Designing a minibinder against YciF

The target is YciF, a bacterial protein. The site considered here is a stretch of helical surface and an adjoining loop, rich in lysines with a few hydrophobic side chains among them.

Target sequence: MSMNSLADAFYDELRDIYHAEKQLLKALPKMAKKASSEDLANAFKEHLEETKQHVERAEKAFEETGKAARAKKCEAMAGLIEEASQEMKEDADPDVMDAMLIALAQKVEHYEIATYGTLCTWAKKLGYTSAHSLLGENLNDEEQADKKLTKLAKKKINAAAMA

The binder has 69 residues, forming two helices joined by a loop.

Starting sequence: DAIAELDAASDKAMDALDAKIDAPLDPESQAPEDDYDEINGARDMFDKLLKEYLKEFKDWDKNSKKLKQ

In silico complex, binder last:
Amino acid sequence: MSMNSLADAFYDELRDIYHAEKQLLKALPKMAKKASSEDLANAFKEHLEETKQHVERAEKAFEETGKAARAKKCEAMAGLIEEASQEMKEDADPDVMDAMLIALAQKVEHYEIATYGTLCTWAKKLGYTSAHSLLGENLNDEEQADKKLTKLAKKKINAAAMA
Amino acid sequence: DAIAELDAASDKAMDALDAKIDAPLDPESQAPEDDYDEINGARDMFDKLLKEYLKEFKDWDKNSKKLKQ
């Protein structure tokens, strides 16, 4: 597909983030199982439920494009998830593993924040009012998830310094 | 111990389902953009496999909590 208009760019990027969210539905359970901190495991479980909603909102956001909700492989998210997978195989102290999980999770959140922020700006310009609202809800969830992860990271840093 | 056996069995089941999910996760490789039957079929398969995957995770979570009580 040629990228000849903002509408083309919006559709392409929506397909990309839609696939990225589907990849996260598989990754978050593994991260929750790997987490040693109960607070961190619960944060991943809570975000899994949010991510299910993000997929549904992304599907609905396609309606204003007039095109099918067809996924496009998100290479950026695939790379982030592959890094997480390799790190979870490492023989590491449980507290160090939790810190690494948070770092990888925050990279994911910042990728999504950048993408949803861009999509919201484009949706507004295109007059896609429903998509703007739906993707804005996803953006807000990702921003809150990032803030929660920052708080957990600060708690883990303090615990590691005391050891 | 019982927790280690639970984790290993759960990991094995979830990894097997994860491997099956990859094909429908990228459903557009061969289908034309307007082929709703193929697009919806791939979505239905993804949803089915993901539901099984998440059930394994939910069962792990429930059983893990019981063993830690």

All structures and binding outcomes described here come from computation, and none has been measured. Each mutant is compared with the parent, the best design up to that point.

Problem. Binder I21, in the first helix, rests against target K26. If I21A were made, would you expect a stronger or weaker binder?

Solution. Much weaker, by prediction. A21 makes no lasting contact, and the binder moves, with its S10, D11 and M14 all losing target K33. Isoleucine probably steadies the helix by covering the hydrocarbon stem of target K26, which alanine is too short to do.

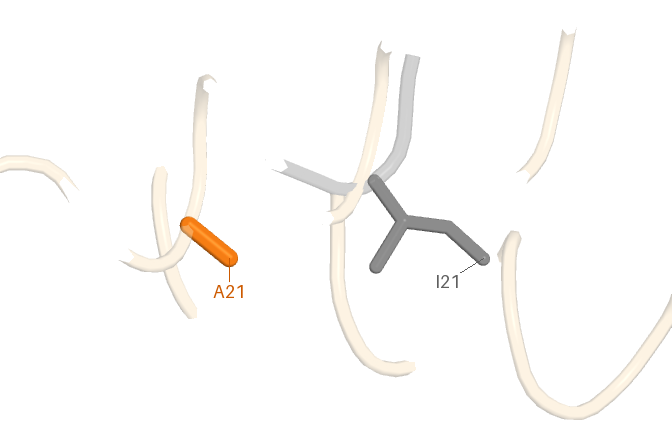
Binder substitution I21A, with the old side chain gray and the new one orange; target residues, blue in close-ups, are too distant to appear here. Only one of the repeated predictions is pictured each time, with dashes for its possible hydrogen bonds; a bond that most other predictions lack is treated as absent in the text.

Problem. Binder E28, in the loop, grazes target R15. For predicted binding, is E28V an upgrade or a downgrade?

Solution. An upgrade, and this mutant becomes the parent. V28 brushes target R70, binder D26 gains a hydrogen bond to target H19, and binder E33 loses one to target Y11. Valine touches so little that it may act through the shape of the loop.

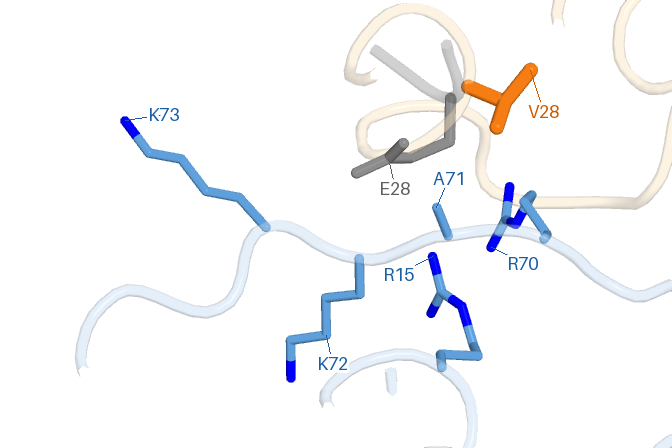
E28V beside target R15, R70, A71, K72 and K73.

Problem. Binder L54, in the second helix, lies against target L48. Which direction does predicted affinity move with L54I?

Solution. Downward. I54 meets target K52 instead of L48, and binder L25 and D26 lose contacts, although binder K58 gains a salt bridge to target E49. Isoleucine branches closer to the backbone than leucine, which may spoil the fit with target L48.

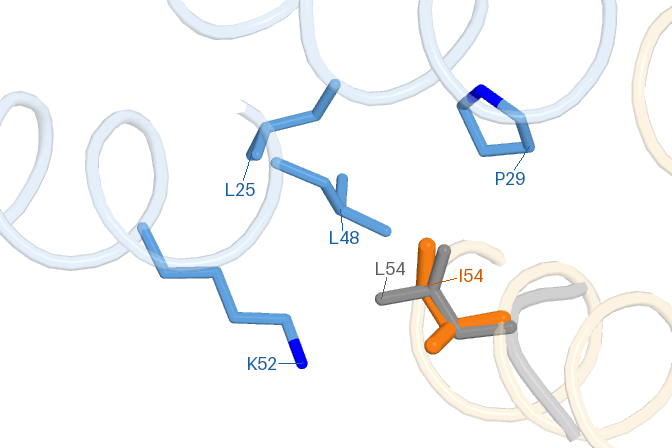
L54I with target L25, P29, L48 and K52.

Problem. In the binder's second helix, I39 leans on target R70 and L54 on target L48. Does combining I39L and L54F help or hurt modelled binding?

Solution. Neither, so the parent stays. L39 still meets target R70, while F54 keeps target L48 and also reaches L25, P29 and K52. Binder F46 loses target L25, so the larger ring may simply redistribute the packing, though the two effects cannot be separated.

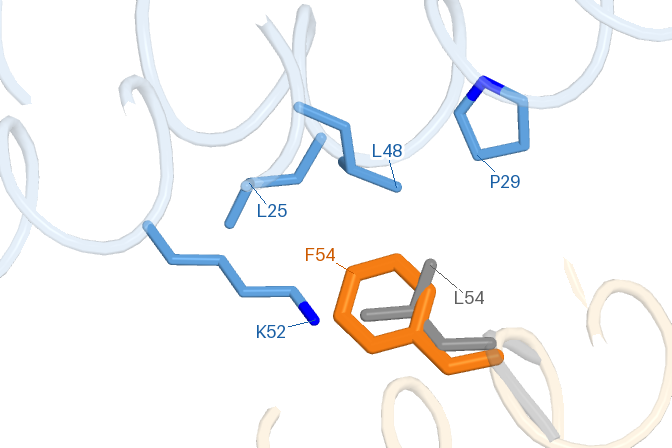
L54F among target L25, P29, L48 and K52.

Problem. In the second helix, binder F46 covers target K22 and L25. Binder Y53 lies across target K26, P29 and K30 and hydrogen bonds to the K26 backbone. With F46R and Y53V, would you expect a stronger or weaker binder?

Solution. Far weaker in the model. R46 finds no stable partner, V53 only skims target K26, and the binder settles differently. Removing both rings probably strips out central packing, and arginine adds positive charge near lysines. Either substitution could dominate.

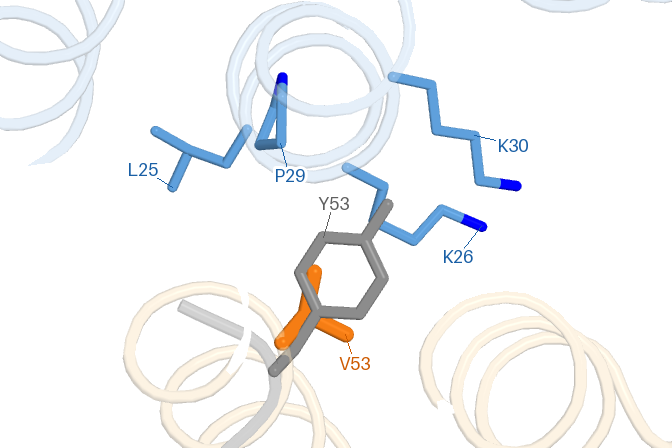
Y53V with target L25, K26, P29 and K30.

Problem. Binder M14, in the first helix, presses against target K33, and loop residue V28 brushes target R70. For predicted binding, is M14D with V28E an upgrade or a downgrade?

Solution. A large downgrade. The model cannot place this mutant reliably, so there are no contacts to interpret. Aspartate may be a poor replacement for methionine along a lysine stem, but V28E also reverses an earlier gain.

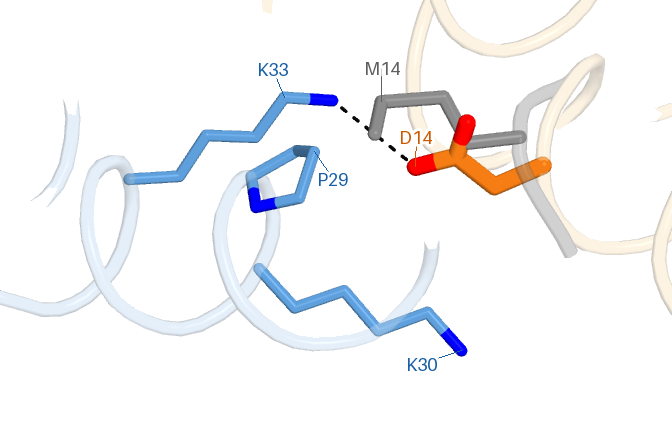
M14D near target P29, K30 and K33.

Problem. In the first helix, binder D7 lightly contacts target K33, and binder D11 forms a salt bridge with it. Which way does computed affinity move with D7Y and D11Y?

Solution. Sharply downward, and no trustworthy bound arrangement emerges. Two bulky, neutral rings replace negative charges beside a lysine, so lost attraction or crowding is plausible. Neither substitution can be blamed alone.

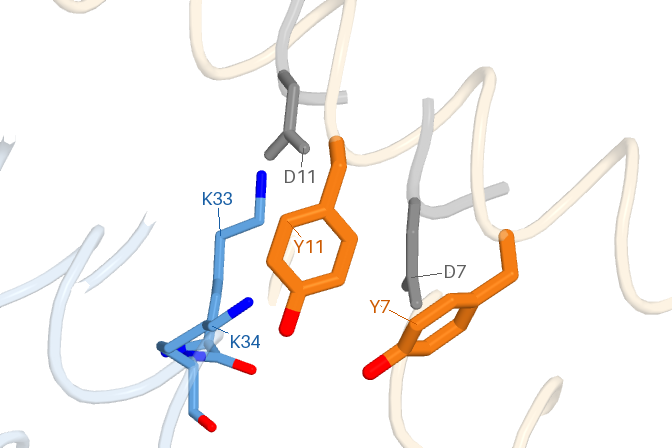
D7Y and D11Y, overlaid on the parent's pose, with target K33 and K34.

Problem. Binder R43, in the second helix, makes glancing contact with target Y18, K22 and E59. Does R43W help or hurt predicted binding?

Solution. It hurts badly. W43 settles against target H19 and A71, while binder L25 loses target H19 and K22, and binder D26 loses its hydrogen bond to H19. The large ring appears to displace useful contacts, and a new salt bridge from binder D47 to target K22 does not compensate.

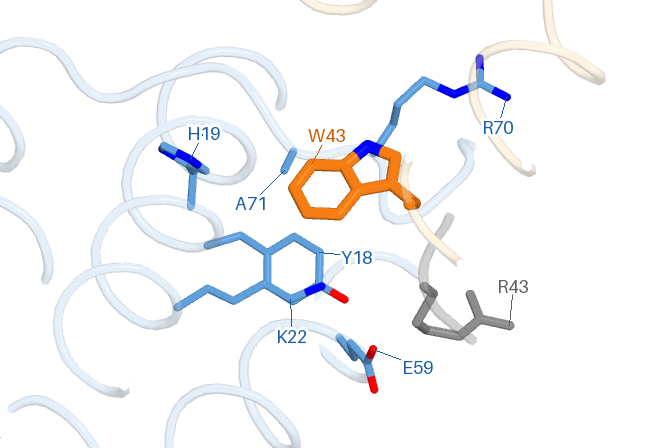
R43W with target Y18, H19, K22, E59, R70 and A71.

Problem. Binder D7 sits just within reach of target K33. If D7T were made, would you expect a stronger or weaker binder?

Solution. Neither; the prediction is comparable to the parent, which is kept. T7 still grazes target K33, though binder D26 loses its hydrogen bond to target H19. In this parent, the charge at position 7 seems dispensable.

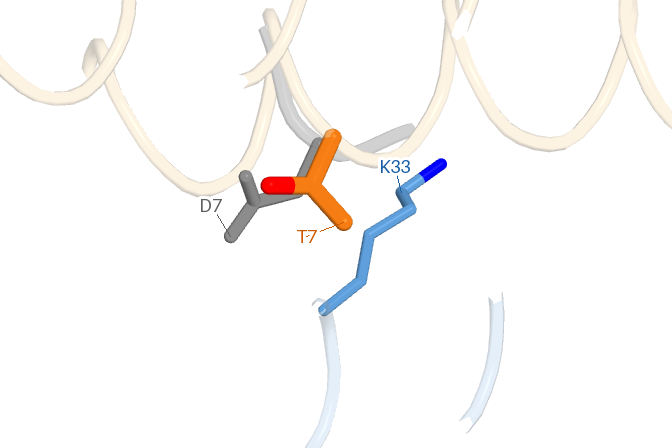
D7T beside target K33.

Problem. Binder D18, in the first helix, lies against target K26 and forms salt bridges with K26 and K30. Binder N63, in the second, has no lasting target contact. For modelled binding, is D18S with N63R an upgrade or a downgrade?

Solution. An upgrade, and both substitutions join E28V in the new parent. S18 hydrogen bonds to target K26, while R63 has no regular partner. The contacts do not explain the gain or show which substitution supplies it. The lost salt bridges may be expendable because binder D15 and D22 pair with the same lysines.

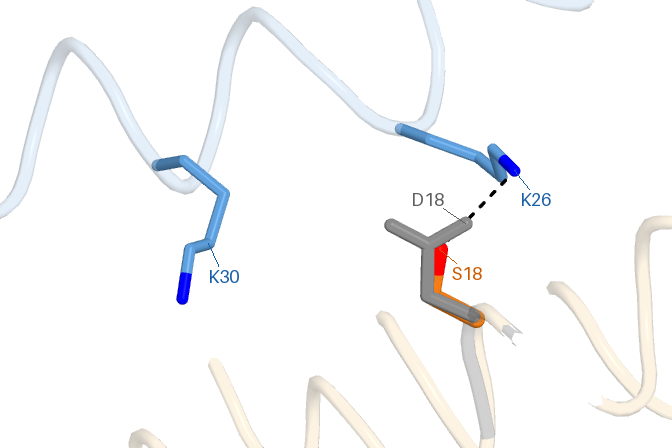
D18S with target K26 and K30.

Problem. Binder V28 now makes no persistent target contact, and binder L50, in the second helix, rests on target L25. Which direction does predicted affinity move with V28E and L50I?

Solution. Downward. E28 stays unengaged and I50 keeps target L25, but the binder repositions. Its L25 loses target H19 and K22 and its Y36 loses target A68, while its R43 gains a salt bridge to target E59. The earlier benefit of valine makes V28E the likelier cause.

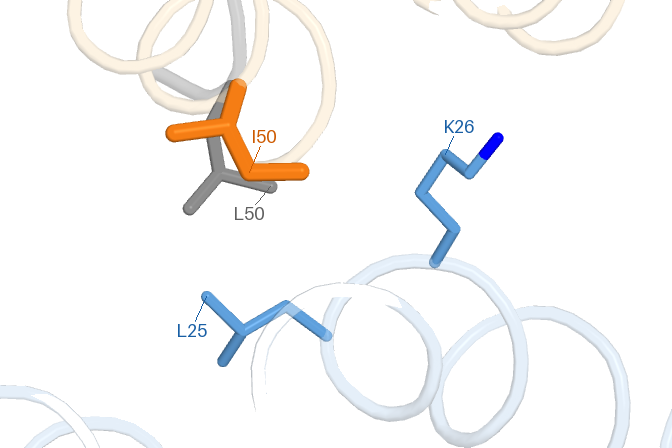
L50I with target L25 and K26.

Problem. Binder S29, in the loop, skims target R70. Does S29D help or hurt computed binding?

Solution. Neither, and it is not carried forward. D29 makes a salt bridge and a backbone hydrogen bond with target R15 and nestles against target A71 and K72. The cost of drawing a charge out of water may offset these gains.

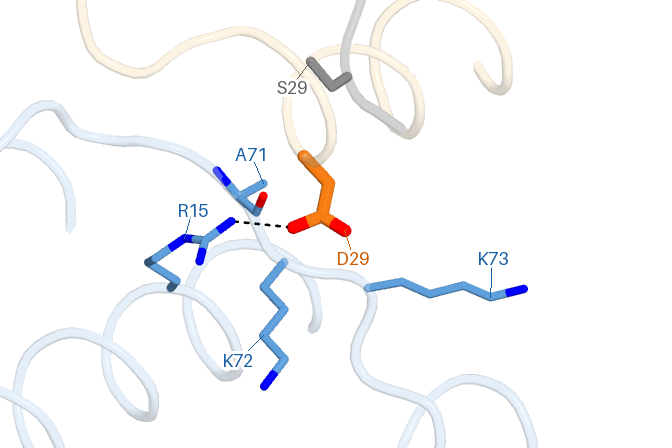
S29D with target R15, A71, K72 and K73.

Problem. Neither D1, at the binder's tip, nor V28, in its loop, holds a target contact. With D1N and V28E, would you expect a stronger or weaker binder?

Solution. Much weaker, as modelled. Neither new residue engages the target, and binder Y36 loses target A68, which hardly explains so large a drop. D1N is not tested alone, but the result fits a preference for valine over glutamate at position 28.

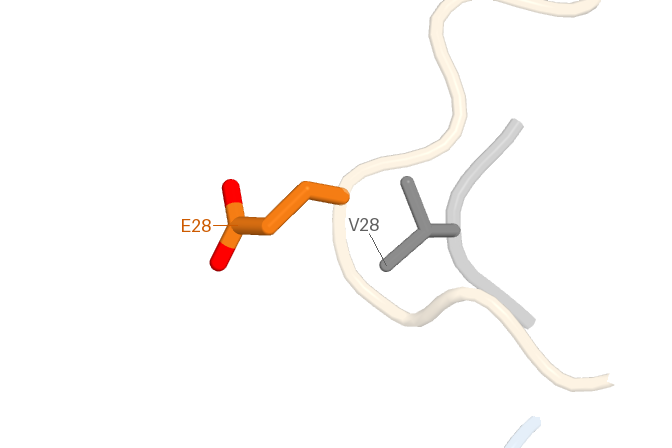
V28E, with no target residue near enough to be drawn.

Problem. In the parent that now carries D18S and N63R, binder D7 still grazes target K33. For predicted binding, is D7T an upgrade or a downgrade here?

Solution. A large downgrade. T7 loses touch with the target and the binder changes position. Since the same substitution is neutral in the earlier parent, one possibility is that a binder with less negative charge depends more on what remains.

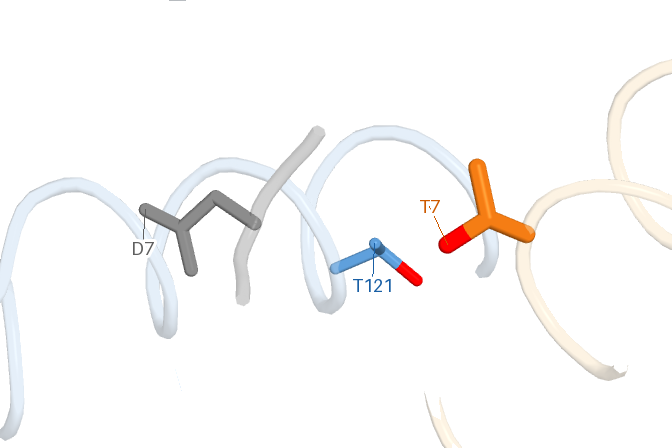
D7T with target T121.

Problem. Binder S29 brushes target R70, while binder K62, in the second helix, has no settled target contact. Which way does predicted affinity move with S29D and K62V?

Solution. Nowhere; it stays about level, and the parent is kept. D29 again pairs with target R15, and V62 remains unengaged. As S29D alone is neutral, K62V probably matters little.

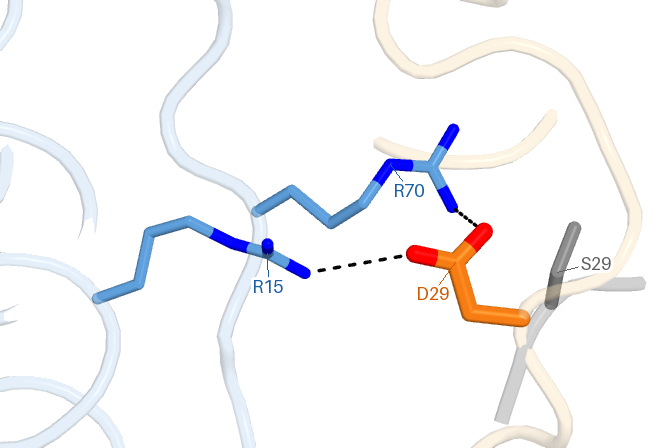
S29D with target R15 and R70.

Problem. Binder S29 lightly contacts target R70, and binder L50 sits against target L25. Does S29D with L50I help or hurt modelled binding?

Solution. Neither, so the parent stands. D29 forms its salt bridge with target R15, I50 keeps target L25, and binder D61 gains packing against target K45. Isoleucine seems tolerated at position 50, which further implicates V28E in the earlier decline of V28E with L50I.

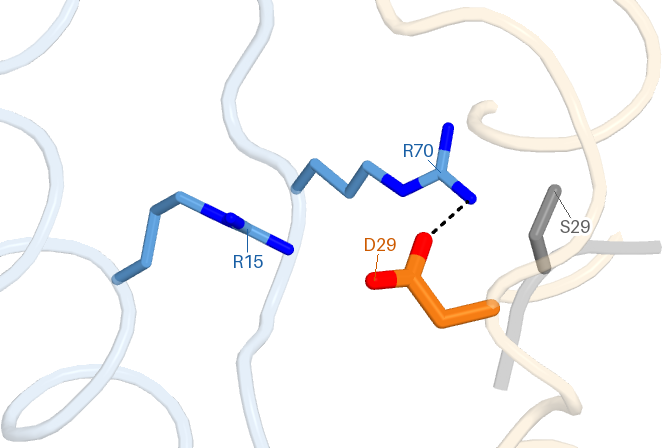
S29D, in the mutant also carrying L50I, with target R15 and R70.

The best design overall carries E28V, D18S and N63R. It is predicted to bind better than the starting design, and its interface is modelled with confidence.

Final sequence: DAIAELDAASDKAMDALSAKIDAPLDPVSQAPEDDYDEINGARDMFDKLLKEYLKEFKDWDKRSKKLKQ

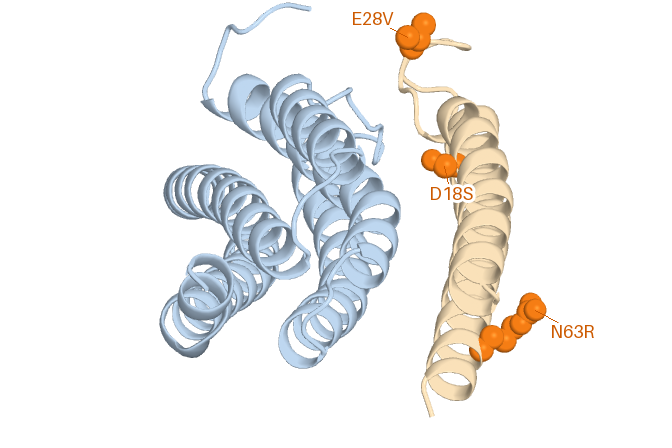
The whole final complex, with the target pale blue, the binder pale orange, and the side chains changed by E28V, D18S and N63R as orange spheres.

Against this target, the predictions favor a hydrophobic face on the binder's second helix, where F46, L50, Y53, L54 and F57 cover target L25, P29, L48 and nearby lysines. They favor keeping the aromatic pair at 46 and 53. Position 50 appears to accept leucine or isoleucine, and position 54 leucine or phenylalanine. On the first helix, the favored design lays M14 and I21 against target K33 and K26, while binder D11, D15 and D22 pair with the charges of target K33, K30 and K26. Several of these residues are never varied alone, so their roles rest largely on modelled contacts.

The predictions also favor valine at binder position 28, and S18 together with R63, with D7 retained alongside that pair. They give no reward for an added salt bridge from position 29. They argue against alanine at 21, glutamate at 28, tryptophan at 43 and isoleucine at 54, and against replacing the acidic pair at 7 and 11 with tyrosines.